Scientist: The target is a phage head closure protein from Sphingomonas. The site takes in several strands, a short helix and neighbouring loops, and the binder is a nanobody.

Target sequence: MPLRPGDLRQRVTIQEVSETLNAGGGKTKAWNDVATVWAQVTPSSGGEAFAQGVARNTQFYKVLIRYRAGVTPRNRMVWNGQPLNIRTCSDPDGTREALQMMAESGSPEPA

Starting nanobody: EVQLVESGGGLVQAGGSLRLSCAASGRTSGIGIMGWFRQAPGKERTFVARIEWYNGRTYYADSVKGRFTISRDNAKNTVYLQMNSLKPEDTAIYYCAALDFSNFVKPKNYWGQGTQVTVSS

In silico complex, binder last:
């Protein structure tokens, strides 16, 4: 899917998790910044049943960025200080021009 | 598309346990969330539990917290609901559900046929 320069008007920061085992066998998680990129961020509906039982401002978003390898649902994004948890990623036509994601806001972050 | 098949329902005495399974088949690559809902006779379908497919994060309705555990087996495209300390109030048809994100316009819900759970006192 071709992207015009004016289509991407938001800034999002892509993050990755690192997990380390501590001496007690537990895990320590940290979110590290990978890149900050231009994005189109649009509210989406269709997930309301699954939003029950999740805190407060749960909303699904469609997110488009210029194609970049290595982004998966294990990553997250931050947009306007708000975590967007990636649920799916795809290259919609396989041309490596765009990466489209469905993301969910309002979920508490795991400890 | 996506097909969901539940199993493991049945009759159990209060205080007992059951484990429900839900196997997903078809075009499952777009599934980002799976979960369980239930519907008691004469009542609306309500949320029970969900699991985020890729990161394993779980959420529970308050009425089942501490008693029910949702888990997944990604290799089998299967989610489980371990139900412990069952109460008569847990009697319902339990539905597996999946949220598929392949359609970028909007996510699509898939539902299983349901499996009956009956908890006798």
């Amino acid at each position: 899917m071709p992207l015009r320069p004016g289509d991407l008007r938001q800034r999002v920061t892509i993050q990755e998790v690192s997990e380390t085992l501590n001496a007690g066998g537990g895990k320590t998680k940290a979110w590290n910044d990978v890149a900050t990129v231009w994005a189109q961020v649009t509210p989406s509906s269709g997930g309301e049943a699954f939003a029950q039982g999740v805190a407060r401002n749960t909303q699904f978003y469609k997110v488009l960025i210029r194609y970049r390898a290595g982004v998966t649902p294990r990553n997250r994004m931050v947009w306007n200080g708000q975590p967007l948890n990636i649920r799916t990623c795809s290259d919609p036509d396989g041309t490596r021009e765009a990466l489209q994601m469905m993301a969910e806001s309002g979920s508490p972050e795991p400890a | 598309e996506v097909q969901l098949v539940e199993s493991g329902g049945g009759l159990v005495q209060a205080g007992g346990s059951l484990r429900l399974s839900c196997a997903a088949s078809g075009r499952t690559s777009g599934i980002g969330i799976m979960g369980w809902f239930r519907q008691a006779p004469g009542k609306e379908r309500t949320f029970v539990a969900r699991i985020e497919w890729y990161n394993g994060r779980t959420y529970y309705a308050d009425s089942v917290k501490g008693r029910f555990t949702i888990s997944r087996d990604n290799a089998k495209n299967t989610v489980y609901l371990q139900m412990n300390s069952l109460k008569p109030e847990d009697t319902a048809i339990y539905y597996c559900a999946a949220l598929d994100f392949s359609n970028f316009v909007k996510p699509k819900n898939y539902w299983g046929q349901g499996t009956q759970v009956t908890v006798s006192s």

Colleague: Structures and outcomes alike are computed rather than measured, so read every effect on binding as a prediction. Numbering is sequential along each chain, with no antibody scheme. The starting design, our first running best, has no reliable placement on the target.

Scientist: What does F101I do in CDR3?

Colleague: It is predicted to bind worse. Neither version docks convincingly, so contacts can't explain why.

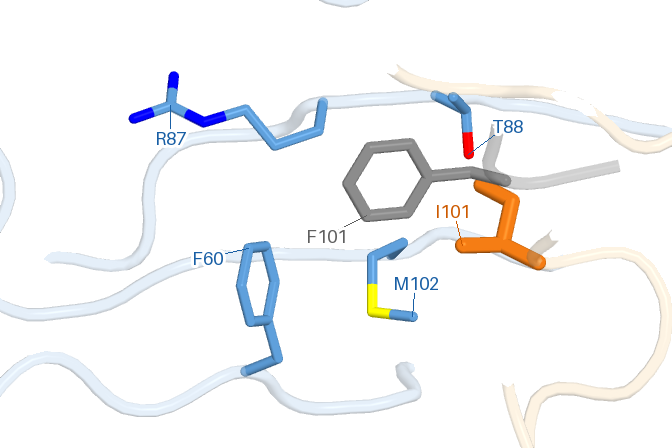
F101I near target Phe60, Arg87, Thr88 and Met102, with the old side chain gray, the new one orange and target residues blue. Each close-up shows one of several predicted models, with close polar atoms joined by dashes; the text follows the consensus of the predictions, so the two can differ.

Scientist: And N55G/V105L, in CDR2 and CDR3?

Colleague: The modelled interaction gets far stronger, making this the running best. The nanobody now has a defined pose: its Leu105 rests on target Thr42 and Lys62 and forms a backbone-to-backbone hydrogen bond with Ser45. Binder Gly55 makes no consistent contact. This mutant alone can't divide the credit.

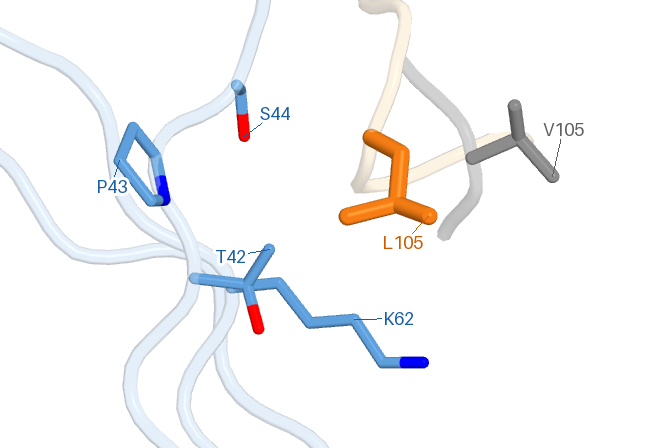
V105L beside target Thr42, Pro43, Ser44 and Lys62.

Scientist: What about R50D/L99K, in the same two loops?

Colleague: It is predicted to bind far worse, with no dependable pose. Binder Arg50 lies against target Phe50 and Val54 and forms a salt bridge with Glu104, which aspartate might repel. Binder Leu99 covers target Gly47, Phe50 and Phe60, a greasy place for lysine's charge. Either mutation could be responsible.

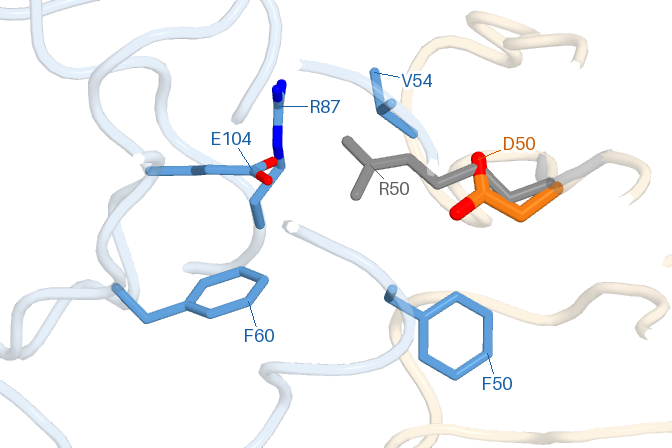
R50D laid onto the earlier design's pose, near target Phe50, Val54, Arg87 and Glu104.

Scientist: How does F104L/L105T fare in CDR3?

Colleague: It is predicted to be harmless, and the running best stays. Binder Leu104 loses phenylalanine's contact with target Thr88 but keeps Lys62, Gln100, Met101 and Met102. Binder Thr105 gives up target Thr42 while retaining Lys62 and the bond to Ser45, which uses only backbone atoms.

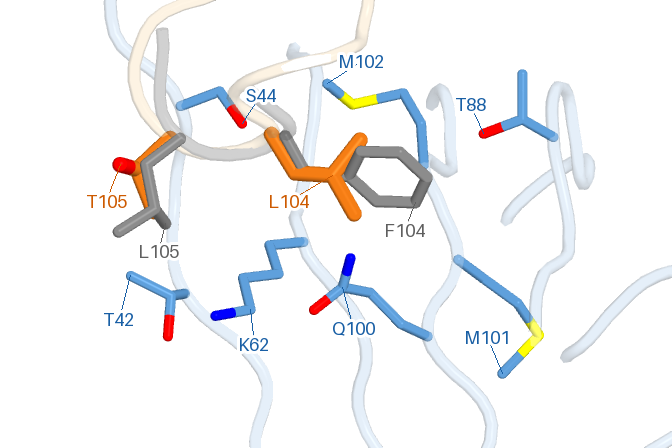
F104L/L105T with target Thr42, Lys62, Thr88 and Met102.

Scientist: Suppose G55N restores the asparagine in CDR2?

Colleague: That is expected to be a far weaker binder, and its placement becomes uncertain. So Leu105 is not enough, and Gly55 matters despite lacking a steady contact. Perhaps glycine allows a loop shape or close approach that asparagine hinders.

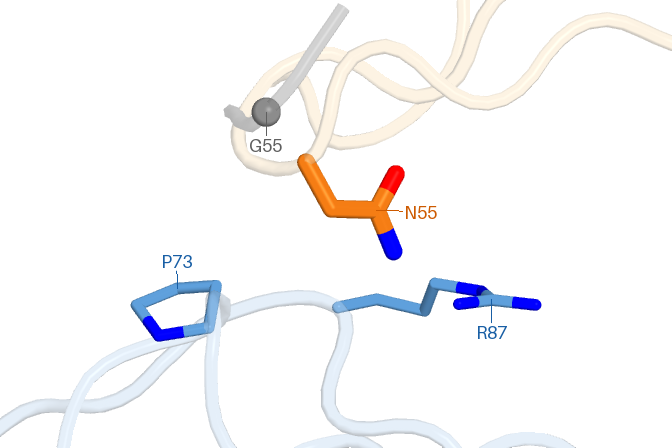
G55N near target Pro73 and Arg87.

Scientist: What happens with L99W in CDR3?

Colleague: The modelled interaction gets much weaker, and no clear pose emerges. Leucine fits against target Gly47, Phe50 and Phe60. Tryptophan is also hydrophobic, but its double ring is probably too large for that space.

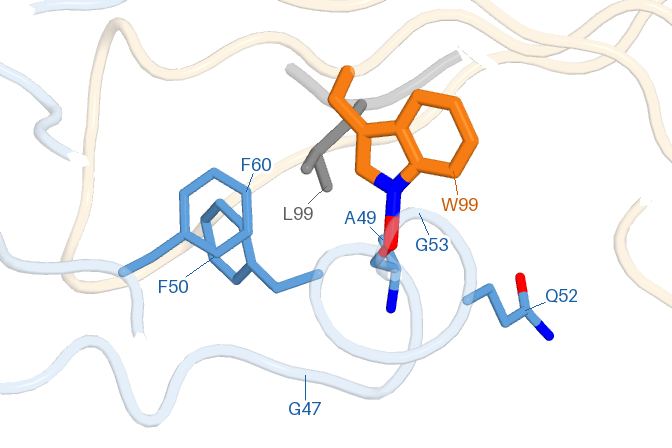
L99W among target Gly47, Ala49, Phe50 and Phe60.

Scientist: And P107H, further along that loop?

Colleague: It is predicted to be very harmful. Proline touches target Ser44, whereas the mutant can't be placed reliably. Histidine's polar ring may fit poorly, or the loop may miss proline's rigidity.

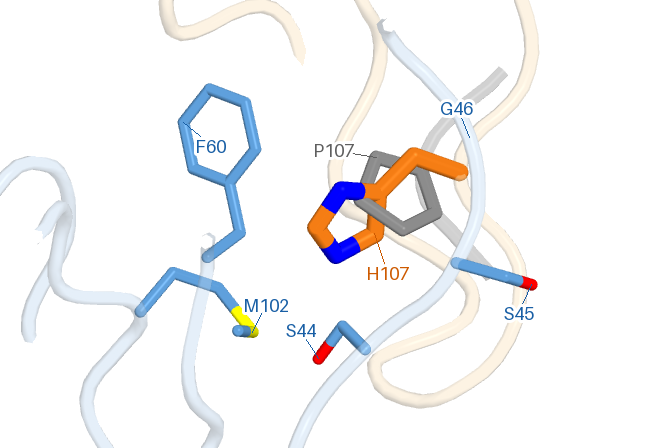
P107H beside target Ser44, Ser45, Gly46 and Phe60.

Scientist: What of I33W/F104M, in CDR1 and CDR3?

Colleague: It is far inferior by the score and lacks a trustworthy pose. Binder Ile33 sits against target Phe50 and Phe60, where tryptophan could crowd the interface. Binder Phe104 occupies a separate patch around target Lys62 and Met102. The pair doesn't tell us which change does the damage.

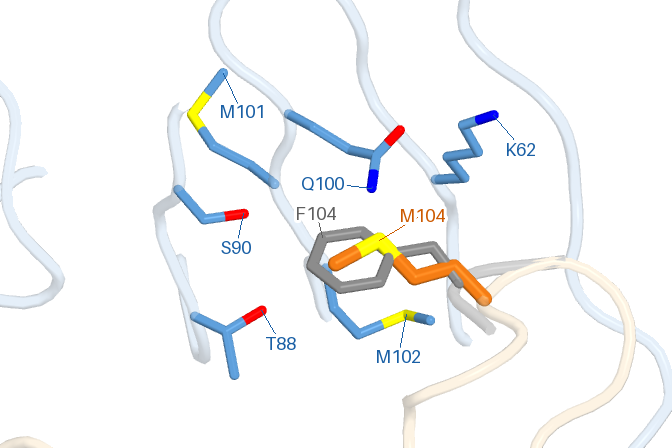
F104M with target Lys62, Thr88, Gln100 and Met102.

Scientist: How about R50I/Y59L, both in CDR2?

Colleague: This mutant is predicted to bind much worse, again without settling on the target. Isoleucine can't reproduce arginine's salt bridge to target Glu104, and leucine may not replace tyrosine's packing on target Val54. Both mutants lacking binder Arg50 fare badly, though each carries another change.

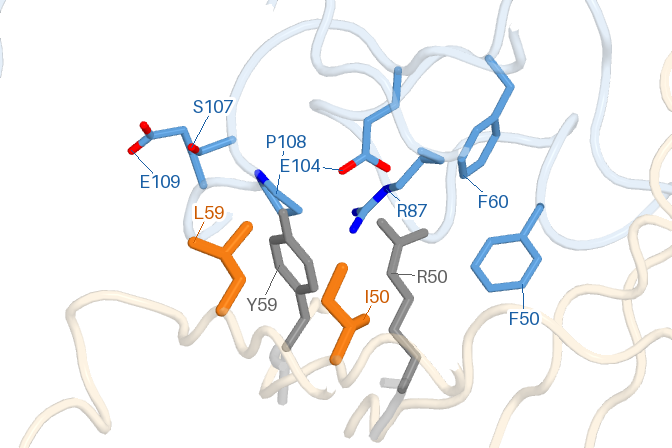
R50I/Y59L near target Phe50, Arg87, Glu104 and Glu109.

Scientist: Back in CDR3, what does F104T do?

Colleague: The modelled interaction gets far weaker, and the pose is no longer clear. Phenylalanine spreads over target Lys62, Thr88, Gln100, Met101 and Met102. Threonine is probably too short and polar to cover the carbon-rich parts of those residues.

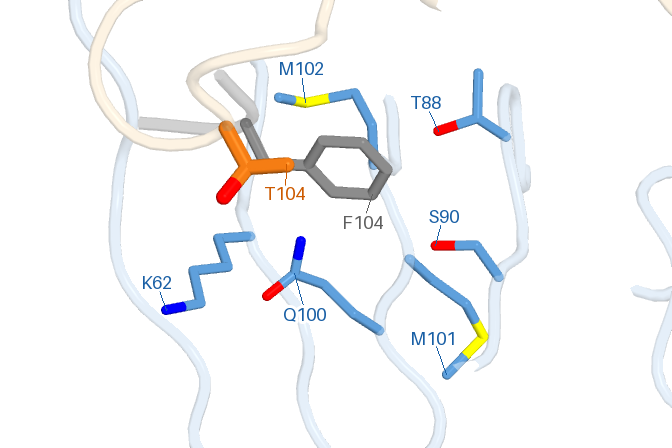
F104T facing target Lys62, Thr88, Gln100 and Met102.

Scientist: And F104V?

Colleague: It is predicted to bind worse, though the drop is smaller than with threonine. Valine keeps the backbone hydrogen bond to target Ser44 but loses Thr88 and Met101. Since valine and threonine have similar shapes, this suggests that both nonpolar character and reach matter.

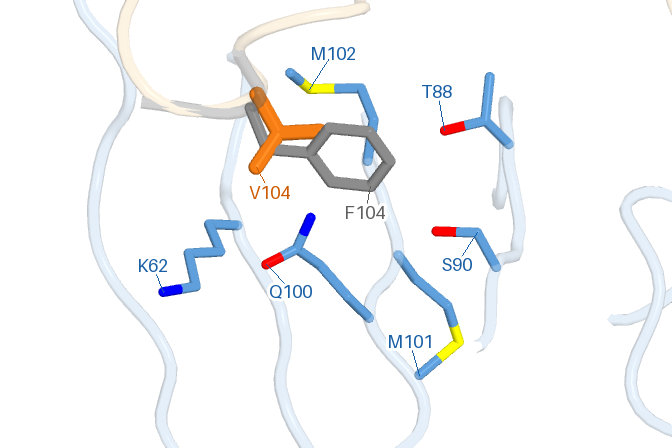
F104V alongside target Lys62, Thr88, Met101 and Met102.

Scientist: What comes of R57Q/F101V, in CDR2 and CDR3?

Colleague: Predicted binding is about the same, so the running best stays. Binder Gln57 touches target Pro110, giving up arginine's salt bridge to Glu109 but also its closeness to positively charged Arg87. Binder Val101 keeps target Met102 and loses Phe60 and Thr88, while binder Arg50 gains a hydrogen bond to the backbone of target Phe50. Gains and losses may cancel.

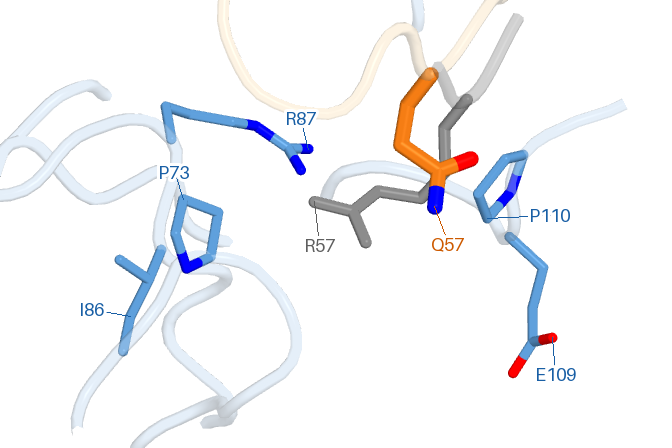
R57Q near target Arg87, Glu109 and Pro110.

Scientist: What about F104M by itself?

Colleague: It is predicted to be helpful and joins N55G/V105L in the running best. Methionine keeps the backbone bond to target Ser44 and the packing on Lys62, Gln100, Met101 and Met102, losing Thr88. No new contact explains the gain, but a long, flexible, nonpolar chain may fit more comfortably. This also points to I33W as the problem in the earlier pair.

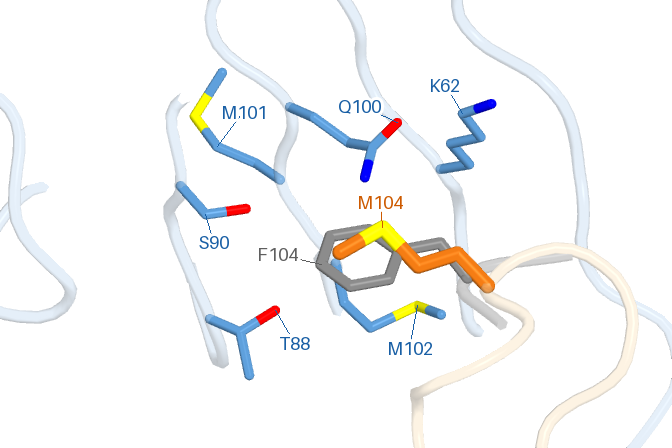
F104M among target Lys62, Gln100, Met101 and Met102.

Scientist: From there, how does F101M/M104V do?

Colleague: It is expected to be a far weaker binder. Binder Met101 trades target Phe60 for Arg87, and binder Val104 no longer reaches target Met101. Elsewhere, binder Tyr54 leaves target Thr88, and binder Pro107 shifts from target Ser44 to Ser45 and Met102. Valine's earlier showing makes it a suspect, but both mutations may contribute.

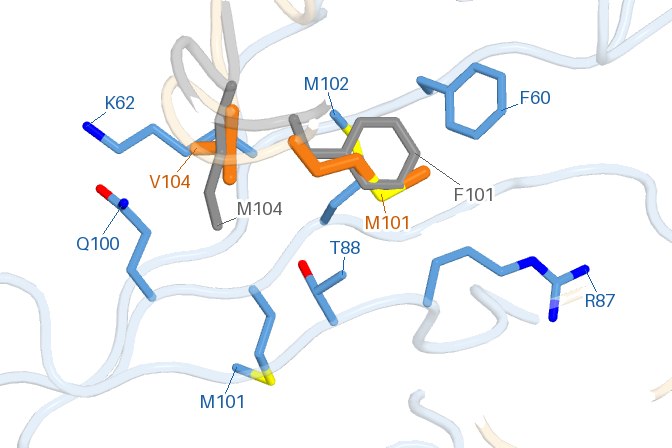
F101M/M104V with target Phe60, Lys62, Arg87 and Met102.

Scientist: And I33P/F101I, in CDR1 and CDR3?

Colleague: By the score, it is far inferior. Both positions lose target Phe60, with proline keeping only target Phe50 and isoleucine only Met102. Framework Phe37 of the binder also loses target Phe50. Binder Trp53 picks up target Arg87 and Thr88, which apparently doesn't make up for the reduced packing on those aromatic rings.

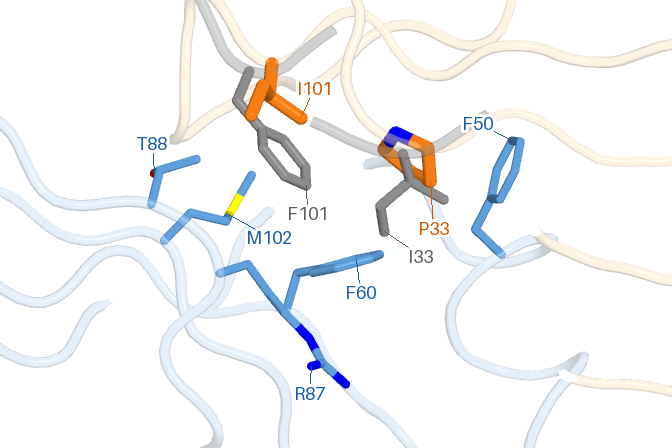
I33P/F101I near target Phe50, Phe60, Thr88 and Met102.

Scientist: What does P107L do in CDR3?

Colleague: The modelled interaction gets stronger, and this becomes the running best. Where proline touches only target Ser44, leucine also reaches Gly46, Phe60 and Met102 and forms a backbone-to-backbone hydrogen bond with Ser45. Unlike proline, it has a backbone NH to donate. Binder Asn109 also gains a bond to the backbone of target Gly46. Histidine has that NH too, so leucine's nonpolar fit probably matters as well.

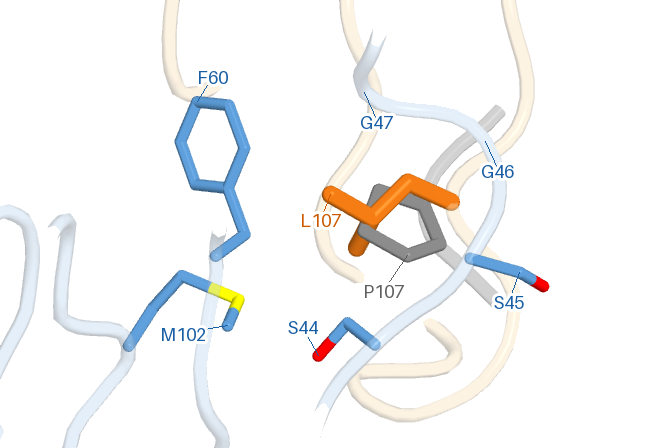
P107L beside target Ser44, Ser45, Gly46, Phe60 and Met102.

Scientist: How does L107V compare?

Colleague: It is predicted to bind worse, so leucine stays. Valine retains the bond to target Ser45 and contacts with Gly46, Phe60 and Met102, but loses Ser44. Binder Tyr59 and Phe101 both let go of target Arg87, and binder Arg50 loses its bond to the backbone of target Phe50. The shorter side chain may alter how the whole nanobody sits.

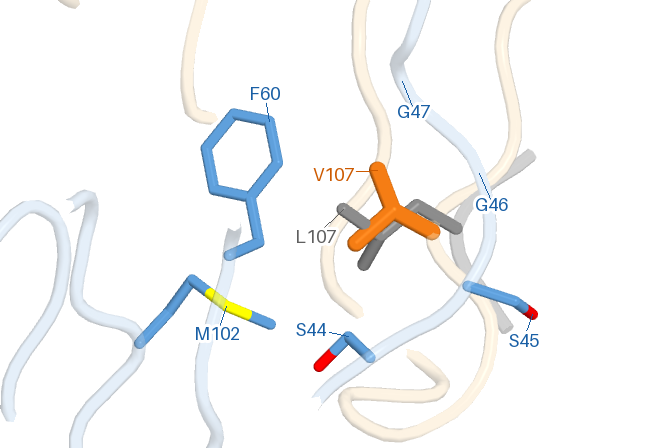
L107V near target Ser44, Ser45, Phe60 and Met102.

Scientist: What about E52P/R57Y in CDR2?

Colleague: That is expected to be a stronger binder, and both mutations enter the running best. Binder Glu52 has a salt bridge to target Arg87 but lies near negatively charged Glu104 and Glu109. Binder Arg57 mirrors this, pairing with target Glu109 while close to Arg87. In their place, Pro52 only grazes target Arg87, and Tyr57 lies on target Glu109 and Pro110. Binder Tyr54 gains target Pro73, and binder Tyr59 swaps a hydrogen bond to target Arg87 for packing on Glu109. Less repulsion and added packing may outweigh the lost salt bridges, though neither mutation is tested alone.

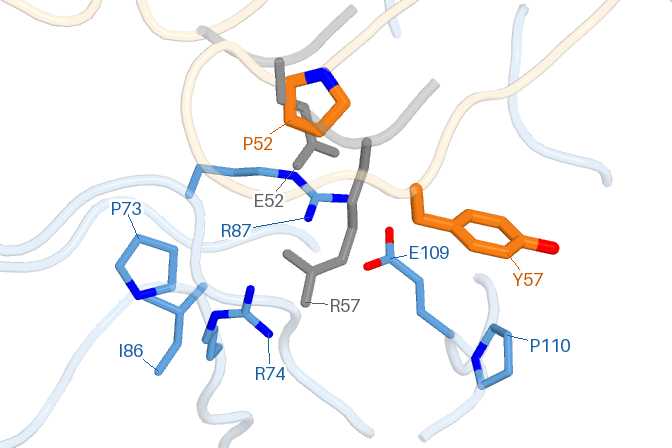
E52P/R57Y with target Pro73, Arg87, Glu109 and Pro110.

Scientist: And G35R/L99Q, in CDR1 and CDR3?

Colleague: The pair is predicted to be harmful. Binder Arg35 presses on target Phe50, which glycine hardly reaches, and binder Gln99 keeps target Phe50 and Phe60 but loses Gly47. Binder Ile33 and Phe37 lose target Phe50 and Ala49, respectively. Polar groups probably suit this patch poorly, and arginine may displace its neighbours.

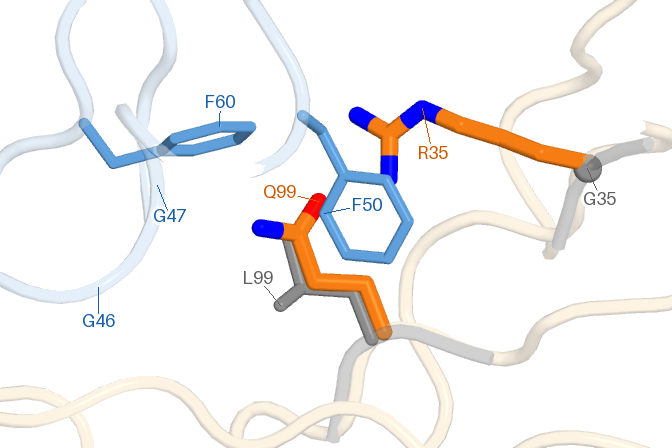
G35R/L99Q near target Gly46, Gly47, Phe50 and Phe60.

Scientist: Which design is best overall?

Colleague: The one carrying E52P/N55G/R57Y/F104M/V105L/P107L. It is predicted to bind far better than the start, with a confidently modelled interface.

Final nanobody: EVQLVESGGGLVQAGGSLRLSCAASGRTSGIGIMGWFRQAPGKERTFVARIPWYGGYTYYADSVKGRFTISRDNAKNTVYLQMNSLKPEDTAIYYCAALDFSNMLKLKNYWGQGTQVTVSS

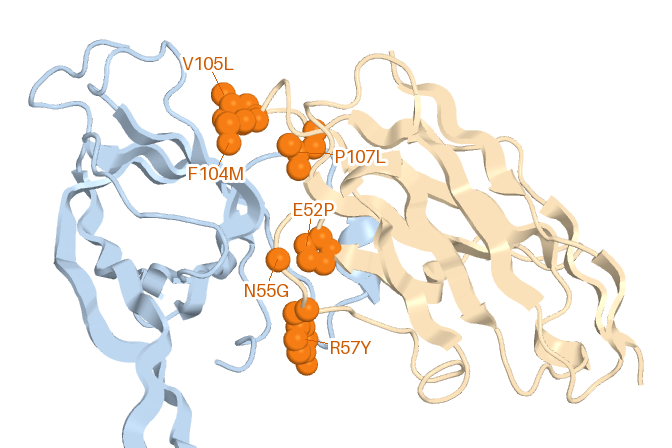
The whole final complex, with the target pale blue, the binder pale orange and side chains that differ from the start as orange spheres.

Scientist: So what does this target want from a binder?

Colleague: The predictions favor closely fitted hydrophobic cover for target Phe50 and Phe60, supplied by binder Ile33 and Leu99 with help from Phe37 and Phe101. In CDR3 they favor a long nonpolar side chain at 104, with methionine the best of those tried, against target Lys62 and Gln100 through Met102. Binder positions 105 and 107 bond through their backbones to target Ser45. Leucine is preferred at 107, while 105 appears to accept threonine as well as leucine.

In CDR2, they favor keeping Gly55 and probably Arg50, the partner of target Glu104. Uncharged Pro52 and Tyr57 together suit the mixed charges of target Arg87 and Glu109.

On the binder, the predictions argue against tryptophan at 33 or 99, asparagine at 55, short branched residues at 104 and histidine at 107. Less directly, because the evidence comes from paired mutations, they also argue against placing charged or polar side chains at 35 or 99, facing the target's aromatic patch.